Student: The target is a bacteriocin-protection protein of the YdeI/OmpD-associated family, from the Bacteroidota/Chlorobiota group.

Target sequence: MPVSELKTFFATDRKAWRKWLEKNHANSPGVWLIYYKKTSGKKRLEYNDAVEEALCFGWIDSTIRPIDDERYMQRFSQRKSKSGWSALNKRRIEKMIEQNLMTKSGLEKIEDAKKSGAWAGLDQIEALKLPEDFEKALSRNKRASVNFENFPQFAKKQFLYHINSAKRPETRKQRIRLLIKMAALNKKPTM

Starting nanobody, numbered sequentially along the chain: EVQLVESGGGTVQPGGSLRLSCEVSGTSFIIQWMGWDRQAPGKQRELVATITAAGFIEYADSVKGRFAISRDKDKNTVYLEMNNLKPEDTAVYYCDVNVRRRGTTDLLRSWGQGTQVTVSS

A model of the two together, with the target as the first chain:
């Protein structure tokens, strides 16, 4: 779905956003949710609250775009079946379950992710646990190994995300080779 | 670990009404949502209605305006009032619940054995 074709919705509080989701979550392809910035001084929907409500319905946030001095907007849409689950979003989901705020649609996304392996797939990346094939490749290149150890955590995770996104064994092997060369040159993958 | 007792099915003429109920029992559980699915012969199981712990209600388009879901929090019972029944509503109706054990976020989905609803002249 082209991002430029999505409707906008302006919410100043959590209740308004949840009400929109209740009405639209099943049939909408997505929405640009408009927020006041914190610096506007106006009553506003907090980003964390918006994400928590979206997760209750099986929706997720993505692209952020500025609007003007007081406002920005963020794209929300239904979560795709193979998208990963961050540790932060898992904690948000636990909170929403404890508060009895999850809907059937939201819980079904979690169940589908557990069946497909997507639920667990980012846990090792978030823990910076290296897959055995990447770890072995690093051990064979001293410069790559030293440089990789010194990268900040977010950069290390980008290496692991790039490896994880390669589903075919041949693609994965080639990507690991390229990433080892990149690390040896003290270079990081783009976000 | 939870048990579901369904009742209220039967045979009615087109335009008739039935009320289904499903009582959920067990120890130390918290309901996340309750509802009803149905399966007609040769068709896939489909959602009919759900109600969440917070009271959010959803219906399938085919039953909206004719069916009403409600719950009795004291009895952990969900009801489906089915009005203006049509032959297309003929199916086995399943109580469908999602719970968690108190003190955890581990989820359990459970459904009943089903109750037959038949709409025929």
């Amino acid at each position: 779905m082209p991002v430029s074709e999505l409707k906008t919705f302006f919410a100043t509080d959590r209740k308004a956003w949840r009400k929109w989701l209740e009405k639209n979550h099943a049939n909408s392809p997505g929405v640009w949710l408009i927020y006041y910035k914190k610096t506007s001084g106006k009553k506003r929907l907090e980003y964390n609250d918006a994400v928590e409500e979206a997760l209750c319905f099986g929706w997720i946030d993505s692209t952020i775009r500025p609007i003007d001095d007081e406002r920005y907007m963020q794209r929300f849409s239904q979560r795709k079946s193979k998208s990963g689950w961050s540790a932060l979003n898992k904690r948000r989901i636990e909170k929403m379950i404890e508060q009895n705020l999850m809907t059937k649609s939201g819980l079904e996304k979690i169940e589908d992710a557990k069946k497909s392996g997507a639920w667990a797939g980012l846990d090792q990346i978030e823990a910076l646990k290296l897959p055995e094939d990447f770890e072995k490749a690093l051990s064979r290149n001293k410069r790559a190994s030293v440089n990789f150890e010194n990268f900040p955590q977010f950069a290390k995770k980008q290496f692991l995300y790039h490896i994880n996104s390669a589903k075919r064994p041949e693609t994965r092997k080639q990507r690991i080779r390229l990433l080892i060369k990149m690390a040896a040159l003290n270079k990081k993958p783009t976000m | 670990e939870v048990q579901l007792v369904e009742s209220g099915g039967g045979t009615v003429q087109p335009g008739g009404s039935l009320r289904l109920s499903c009582e959920v029992s067990g120890t130390s559980f918290i309901i996340q949502w309750m509802g009803w699915d149905r399966q007609a012969p040769g068709k896939q199981r489909e959602l009919v209605a759900t109600i969440t712990a917070a009271g959010f209600i959803e219906y399938a388009d085919s039953v909206k305006g004719r069916f009403a879901i409600s719950r009795d929090k004291d009895k952990n019972t969900v009801y489906l009032e089915m009005n203006n029944l049509k032959p297309e509503d003929t199916a086995v109706y399943y109580c469908d619940v999602n719970v968690r054990r108190r003190g955890t976020t581990d989820l359990l989905r459970s459904w009943g054995q089903g109750t037959q609803v038949t709409v025929s002249s």

Tutor: The structures and changes in binding described here are all predicted, not measured.

Student: The first step is A53P, in CDR2, where the alanine rests against target N100. What happens?

Tutor: Predicted binding is about the same, so the starting design remains the template. Proline finds no lasting contact, and binder T52 and R100 lose their contacts with target T103 and N100, respectively. These losses do not explain the neutral result.

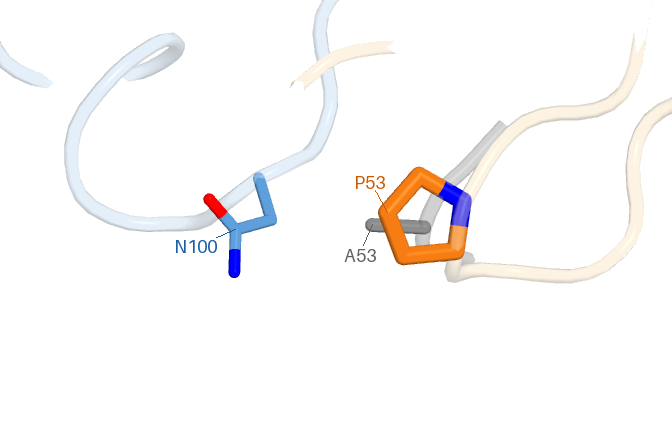
A53P beside target N100, with the old side chain gray, the new one orange and target residues blue. The close-ups each come from a single predicted structure, whose polar contacts are dashed; the text follows the consensus of the predictions, so the two can differ.

Student: What about A53L+D96G? Binder D96, in CDR3, forms a salt bridge with target K104.

Tutor: The pair is strongly disfavored by the calculation, and no reliable binding pose emerges. Glycine removes a charge partner for the lysine, while leucine may crowd target N100. Either could be responsible.

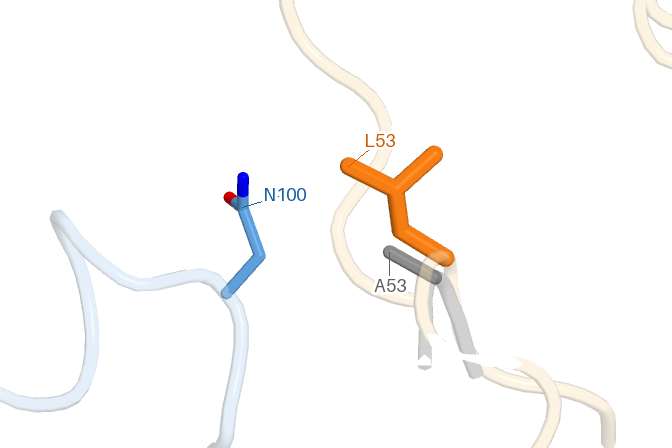
A53L near target N100.

Student: E58Q changes a CDR2 glutamate that hydrogen-bonds to target H25. How does it fare?

Tutor: Predicted binding is weaker, and the pose becomes uncertain. Glutamine is similar in size and can still form hydrogen bonds, so the negative charge probably matters beside this histidine.

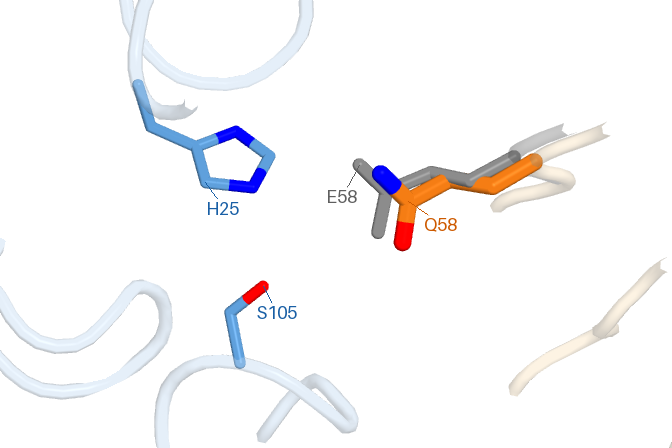
E58Q with target H25 and S105.

Student: Next is I30V+T50Y. Binder I30, in CDR1, only grazes target N100, and T50, in CDR2, lies against target K104.

Tutor: This is computed to be favorable and becomes the template. Both new residues keep the same partners. An aromatic ring could cover more of the lysine's hydrocarbon stem than threonine does, though this step alone cannot separate the mutations.

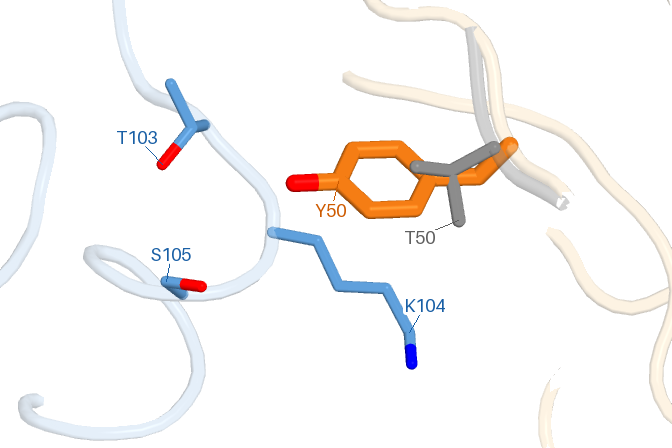
T50Y with target T103, K104 and S105.

Student: And Y50T alone, taking that ring off target K104 while keeping V30?

Tutor: Predicted binding weakens, so Y50 stays. Threonine still reaches the lysine, but this comparison isolates a benefit from tyrosine, plausibly its broader surface and an attraction between the ring and the positive charge.

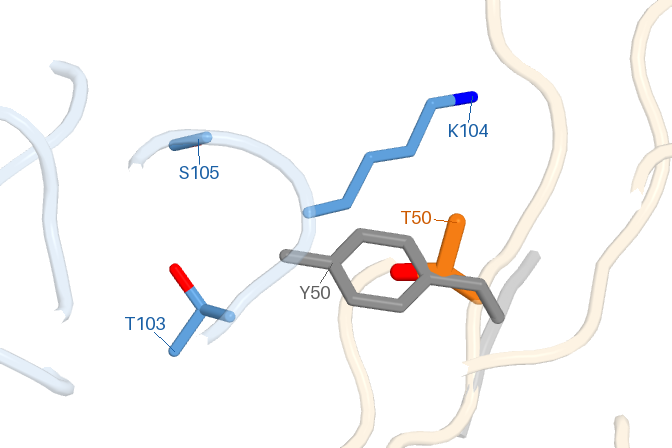
Y50T with target T103, K104 and S105.

Student: What about Y50T+F56K? Besides Y50 on target K104, this changes CDR2's F56, which nestles against target E22, F57 and T103.

Tutor: The calculation heavily disfavors it and gives no dependable pose. Y50T already carries a cost, but the larger drop suggests F56 matters too. Lysine might pair with target E22, yet it offers no flat face to target F57.

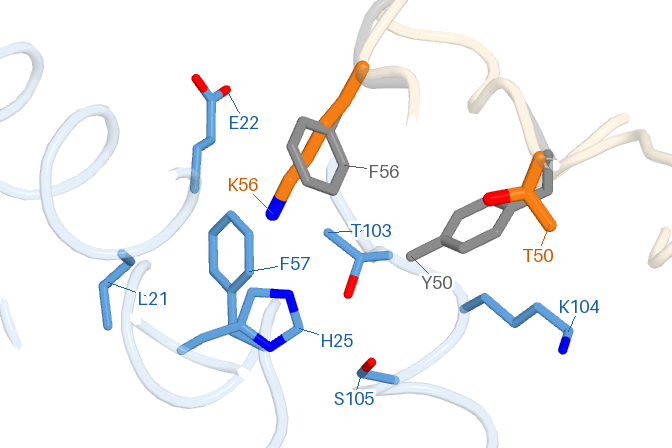
F56K+Y50T laid onto the template's pose, with target L21, E22, H25, F57, T103, K104 and S105.

Student: F56I+D96W replaces the same phenylalanine, along with an aspartate that only brushes target K104 in this template.

Tutor: Predicted binding is much weaker, with no convincing placement of the nanobody. Isoleucine is hydrophobic but may fit the patch less well than a ring, and tryptophan puts uncharged bulk near the lysine. Their effects cannot be separated.

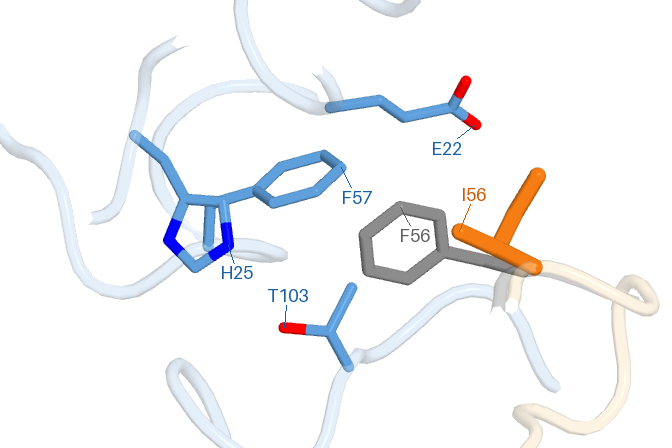
F56I laid onto the template's pose, with target E22, H25, F57 and T103.

Student: In CDR1, W33 also leans on target K104. What does W33F do?

Tutor: It is favored by the calculation and joins the template. Phenylalanine touches both K104 and L107 of the target. Binder L47 now contacts target K104 and binder N98 meets target L107, although binder D96 comes close to the like-charged target E108. The smaller ring probably lets the binder settle more snugly against this helix.

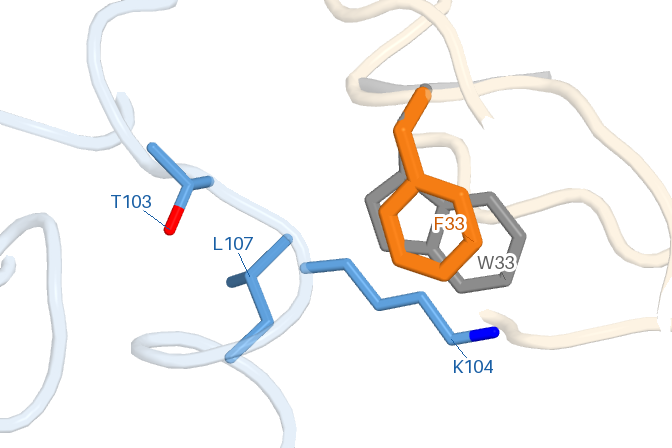
W33F with target T103, K104 and L107.

Student: Binder T52, in CDR2, sits against target T103. How does T52K turn out?

Tutor: It is computed to be very unfavorable, and no trustworthy pose remains. A long, positive side chain may not fit this short-range contact, especially with target K104 nearby.

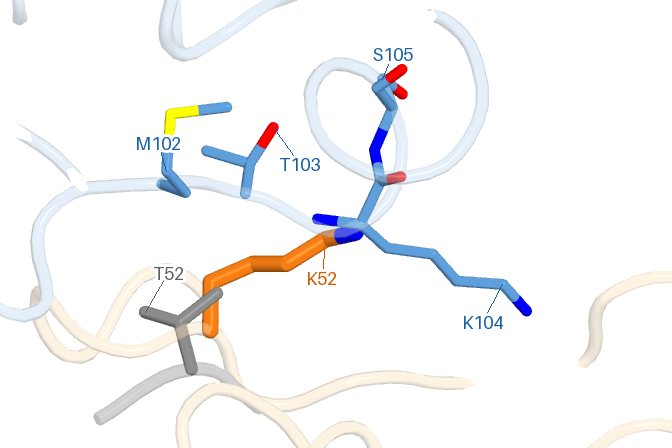
T52K laid onto the template's pose, with target M102, T103, K104 and S105.

Student: Then comes V30H+F33W, with V30 at the fringe of target N100 and F33 on target K104 and L107.

Tutor: Predicted binding is far weaker. Histidine hardly touches target N100, and tryptophan keeps target K104 but loses L107. Binder N98 also leaves target L107, and binder R109 no longer packs against target E108. This fits the earlier preference for a smaller ring, though histidine may add to the cost.

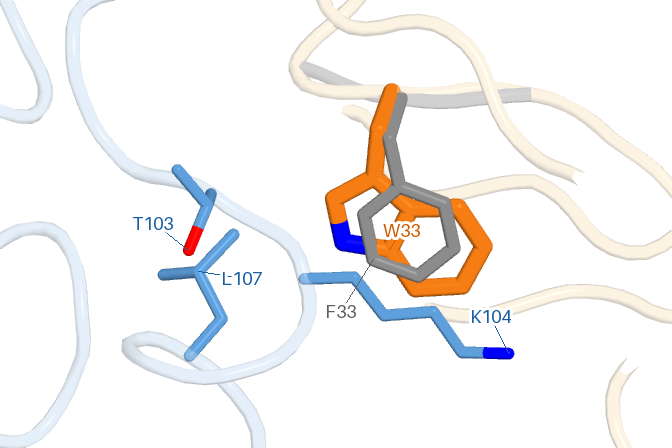
F33W with target T103, K104 and L107.

Student: What about V30I+T52S? The valine skims target N100, and the threonine contacts target T103.

Tutor: The combination is strongly disfavored by the calculation. Isoleucine remains peripheral, while serine leaves target T103 and only grazes M102. Binder E58 gains a hydrogen bond to target S105, but framework D37 loses its salt bridge to target K104, and binder N98 loses target L107.

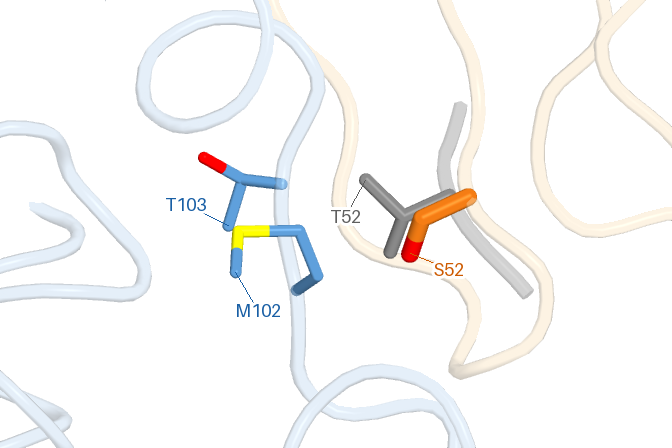
T52S with target M102 and T103.

Student: And T52S by itself, changing only the residue against target T103?

Tutor: Predicted binding is again much weaker, so serine is enough to cause a large drop. It again barely reaches target M102. Binder F33 picks up target M102 and T103, binder E58 trades its hydrogen bond to target H25 for the K104 backbone, and binder D37 loses its salt bridge. Threonine's methyl group seems to seat the interface in a way that neither the smaller serine nor the longer lysine reproduces.

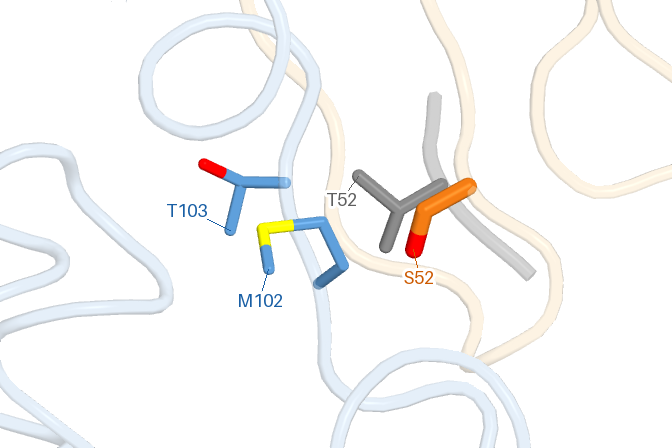
T52S alone, with target M102 and T103.

Student: In E58Y+N98K, the glutamate hydrogen-bonds to target H25 and the CDR3 asparagine touches target L107.

Tutor: This is computed to be highly unfavorable, with no reliable pose. Like glutamine, tyrosine removes the negative charge beside the histidine, while lysine brings a charge toward a hydrophobic leucine. Both could contribute.

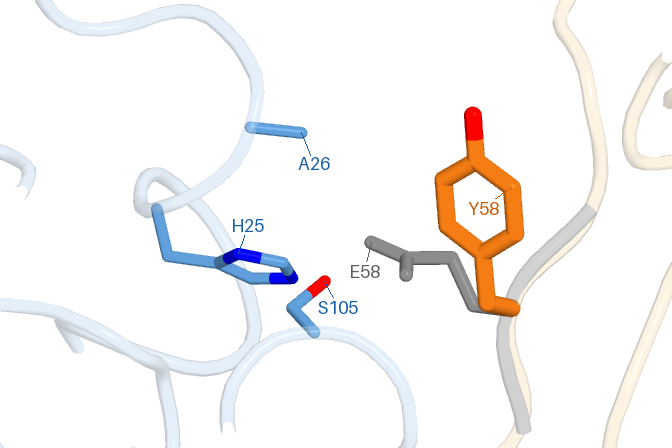
E58Y laid onto the template's pose, with target H25, A26 and S105.

Student: How about N98W+R109Y? Binder N98 contacts target L107, and R109, also in CDR3, forms salt bridges with target E108 and E111 while lying near the like-charged K104.

Tutor: Predicted binding is far weaker, and the pose shifts. Tryptophan still touches the leucine, but tyrosine finds no stable partner. Binder Q32 swaps target N100 for the I97 backbone, and binder D96 loses the salt bridge to target K104 that it makes in this template. Despite new contacts from binder F33 and Y50, losing the arginine's charge pairs probably hurts, and tryptophan's bulk may too.

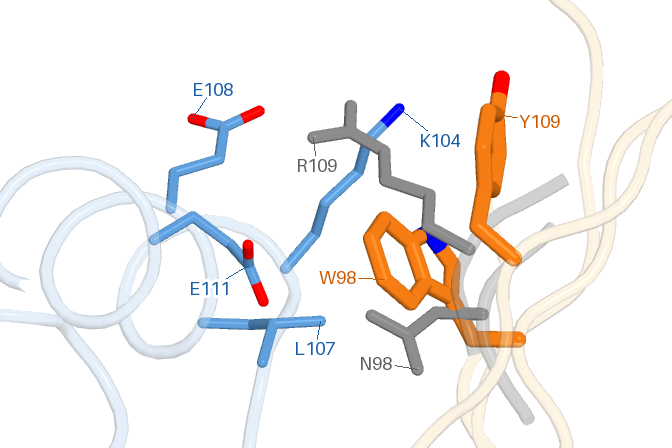
R109Y+N98W with target K104, L107, E108 and E111.

Student: Y50L+A53H changes the ring on target K104 and an alanine now only just touching target N100.

Tutor: The calculation disfavors this pair. Leucine keeps contact with the lysine and histidine packs against target N100, but framework L47 loses target K104. The result fits a preference for a ring at position 50, although histidine's share is unknown.

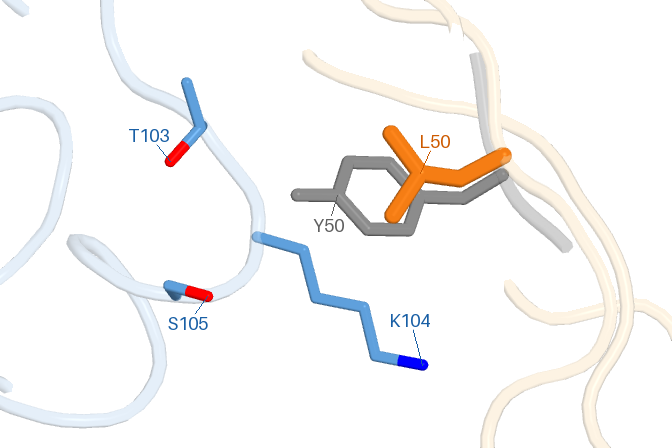
Y50L with target T103, K104 and S105.

Student: And V30I+F33Y? V30 grazes target N100, while F33 lies against target K104 and L107.

Tutor: Predicted binding is stronger, and this becomes the template. Both positions keep their partners. Tyrosine retains the single ring and adds a hydroxyl, but the contacts do not explain the gain, and neither mutation can be credited alone.

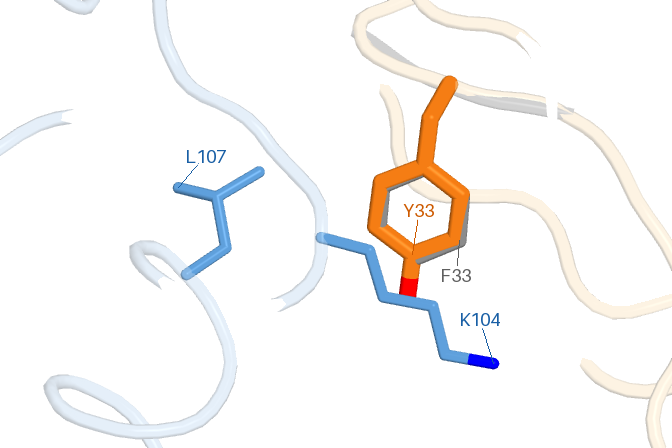
F33Y with target K104 and L107.

Student: Which design is best overall?

Tutor: That last template, with a confidently modeled interface and much stronger predicted binding than the start. Position 30 is back to isoleucine, so the net change is W33Y+T50Y.

Its sequence is: EVQLVESGGGTVQPGGSLRLSCEVSGTSFIIQYMGWDRQAPGKQRELVAYITAAGFIEYADSVKGRFAISRDKDKNTVYLEMNNLKPEDTAVYYCDVNVRRRGTTDLLRSWGQGTQVTVSS

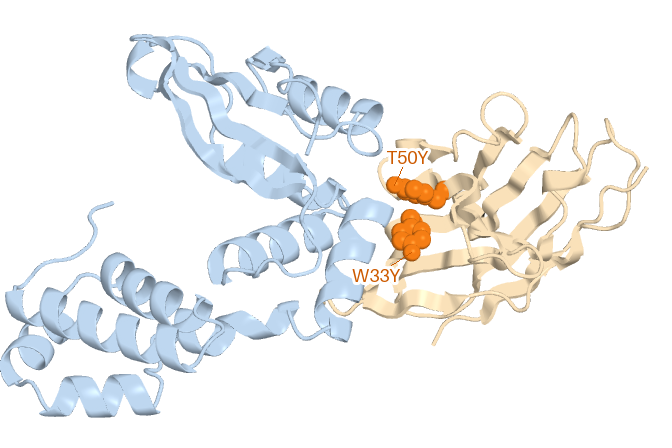
The whole final complex, with the target pale blue, the binder pale orange and side chains that differ from the start as orange spheres.

Student: So what does this target want from a binder?

Tutor: The predictions favor surrounding target K104 with aromatic, hydrophobic and acidic side chains: binder Y33, Y50 and L47 pack against it, while D37 and D96 pair with its charge. Position 33 does better with a single ring, which also reaches target L107.

In CDR2, they favor threonine at 52 against target T103 and glutamate at 58 beside target H25. Phenylalanine at 56, on target F57, and arginine at 109, facing target E108 and E111, also look worth keeping, though they change only in paired mutations.

Binder Q32 and R100 hydrogen-bond to target N100, and binder R100, T105 and L107 cover the helix around target I97, but none of these is varied. Binder positions 30 and 53 lie at the edge of the interface.

The calculations argue against tryptophan at 33, threonine at 50, serine or lysine at 52, and removing the charge at 58. Even losing a methyl group or swapping an acid for its amide can weaken predicted binding here.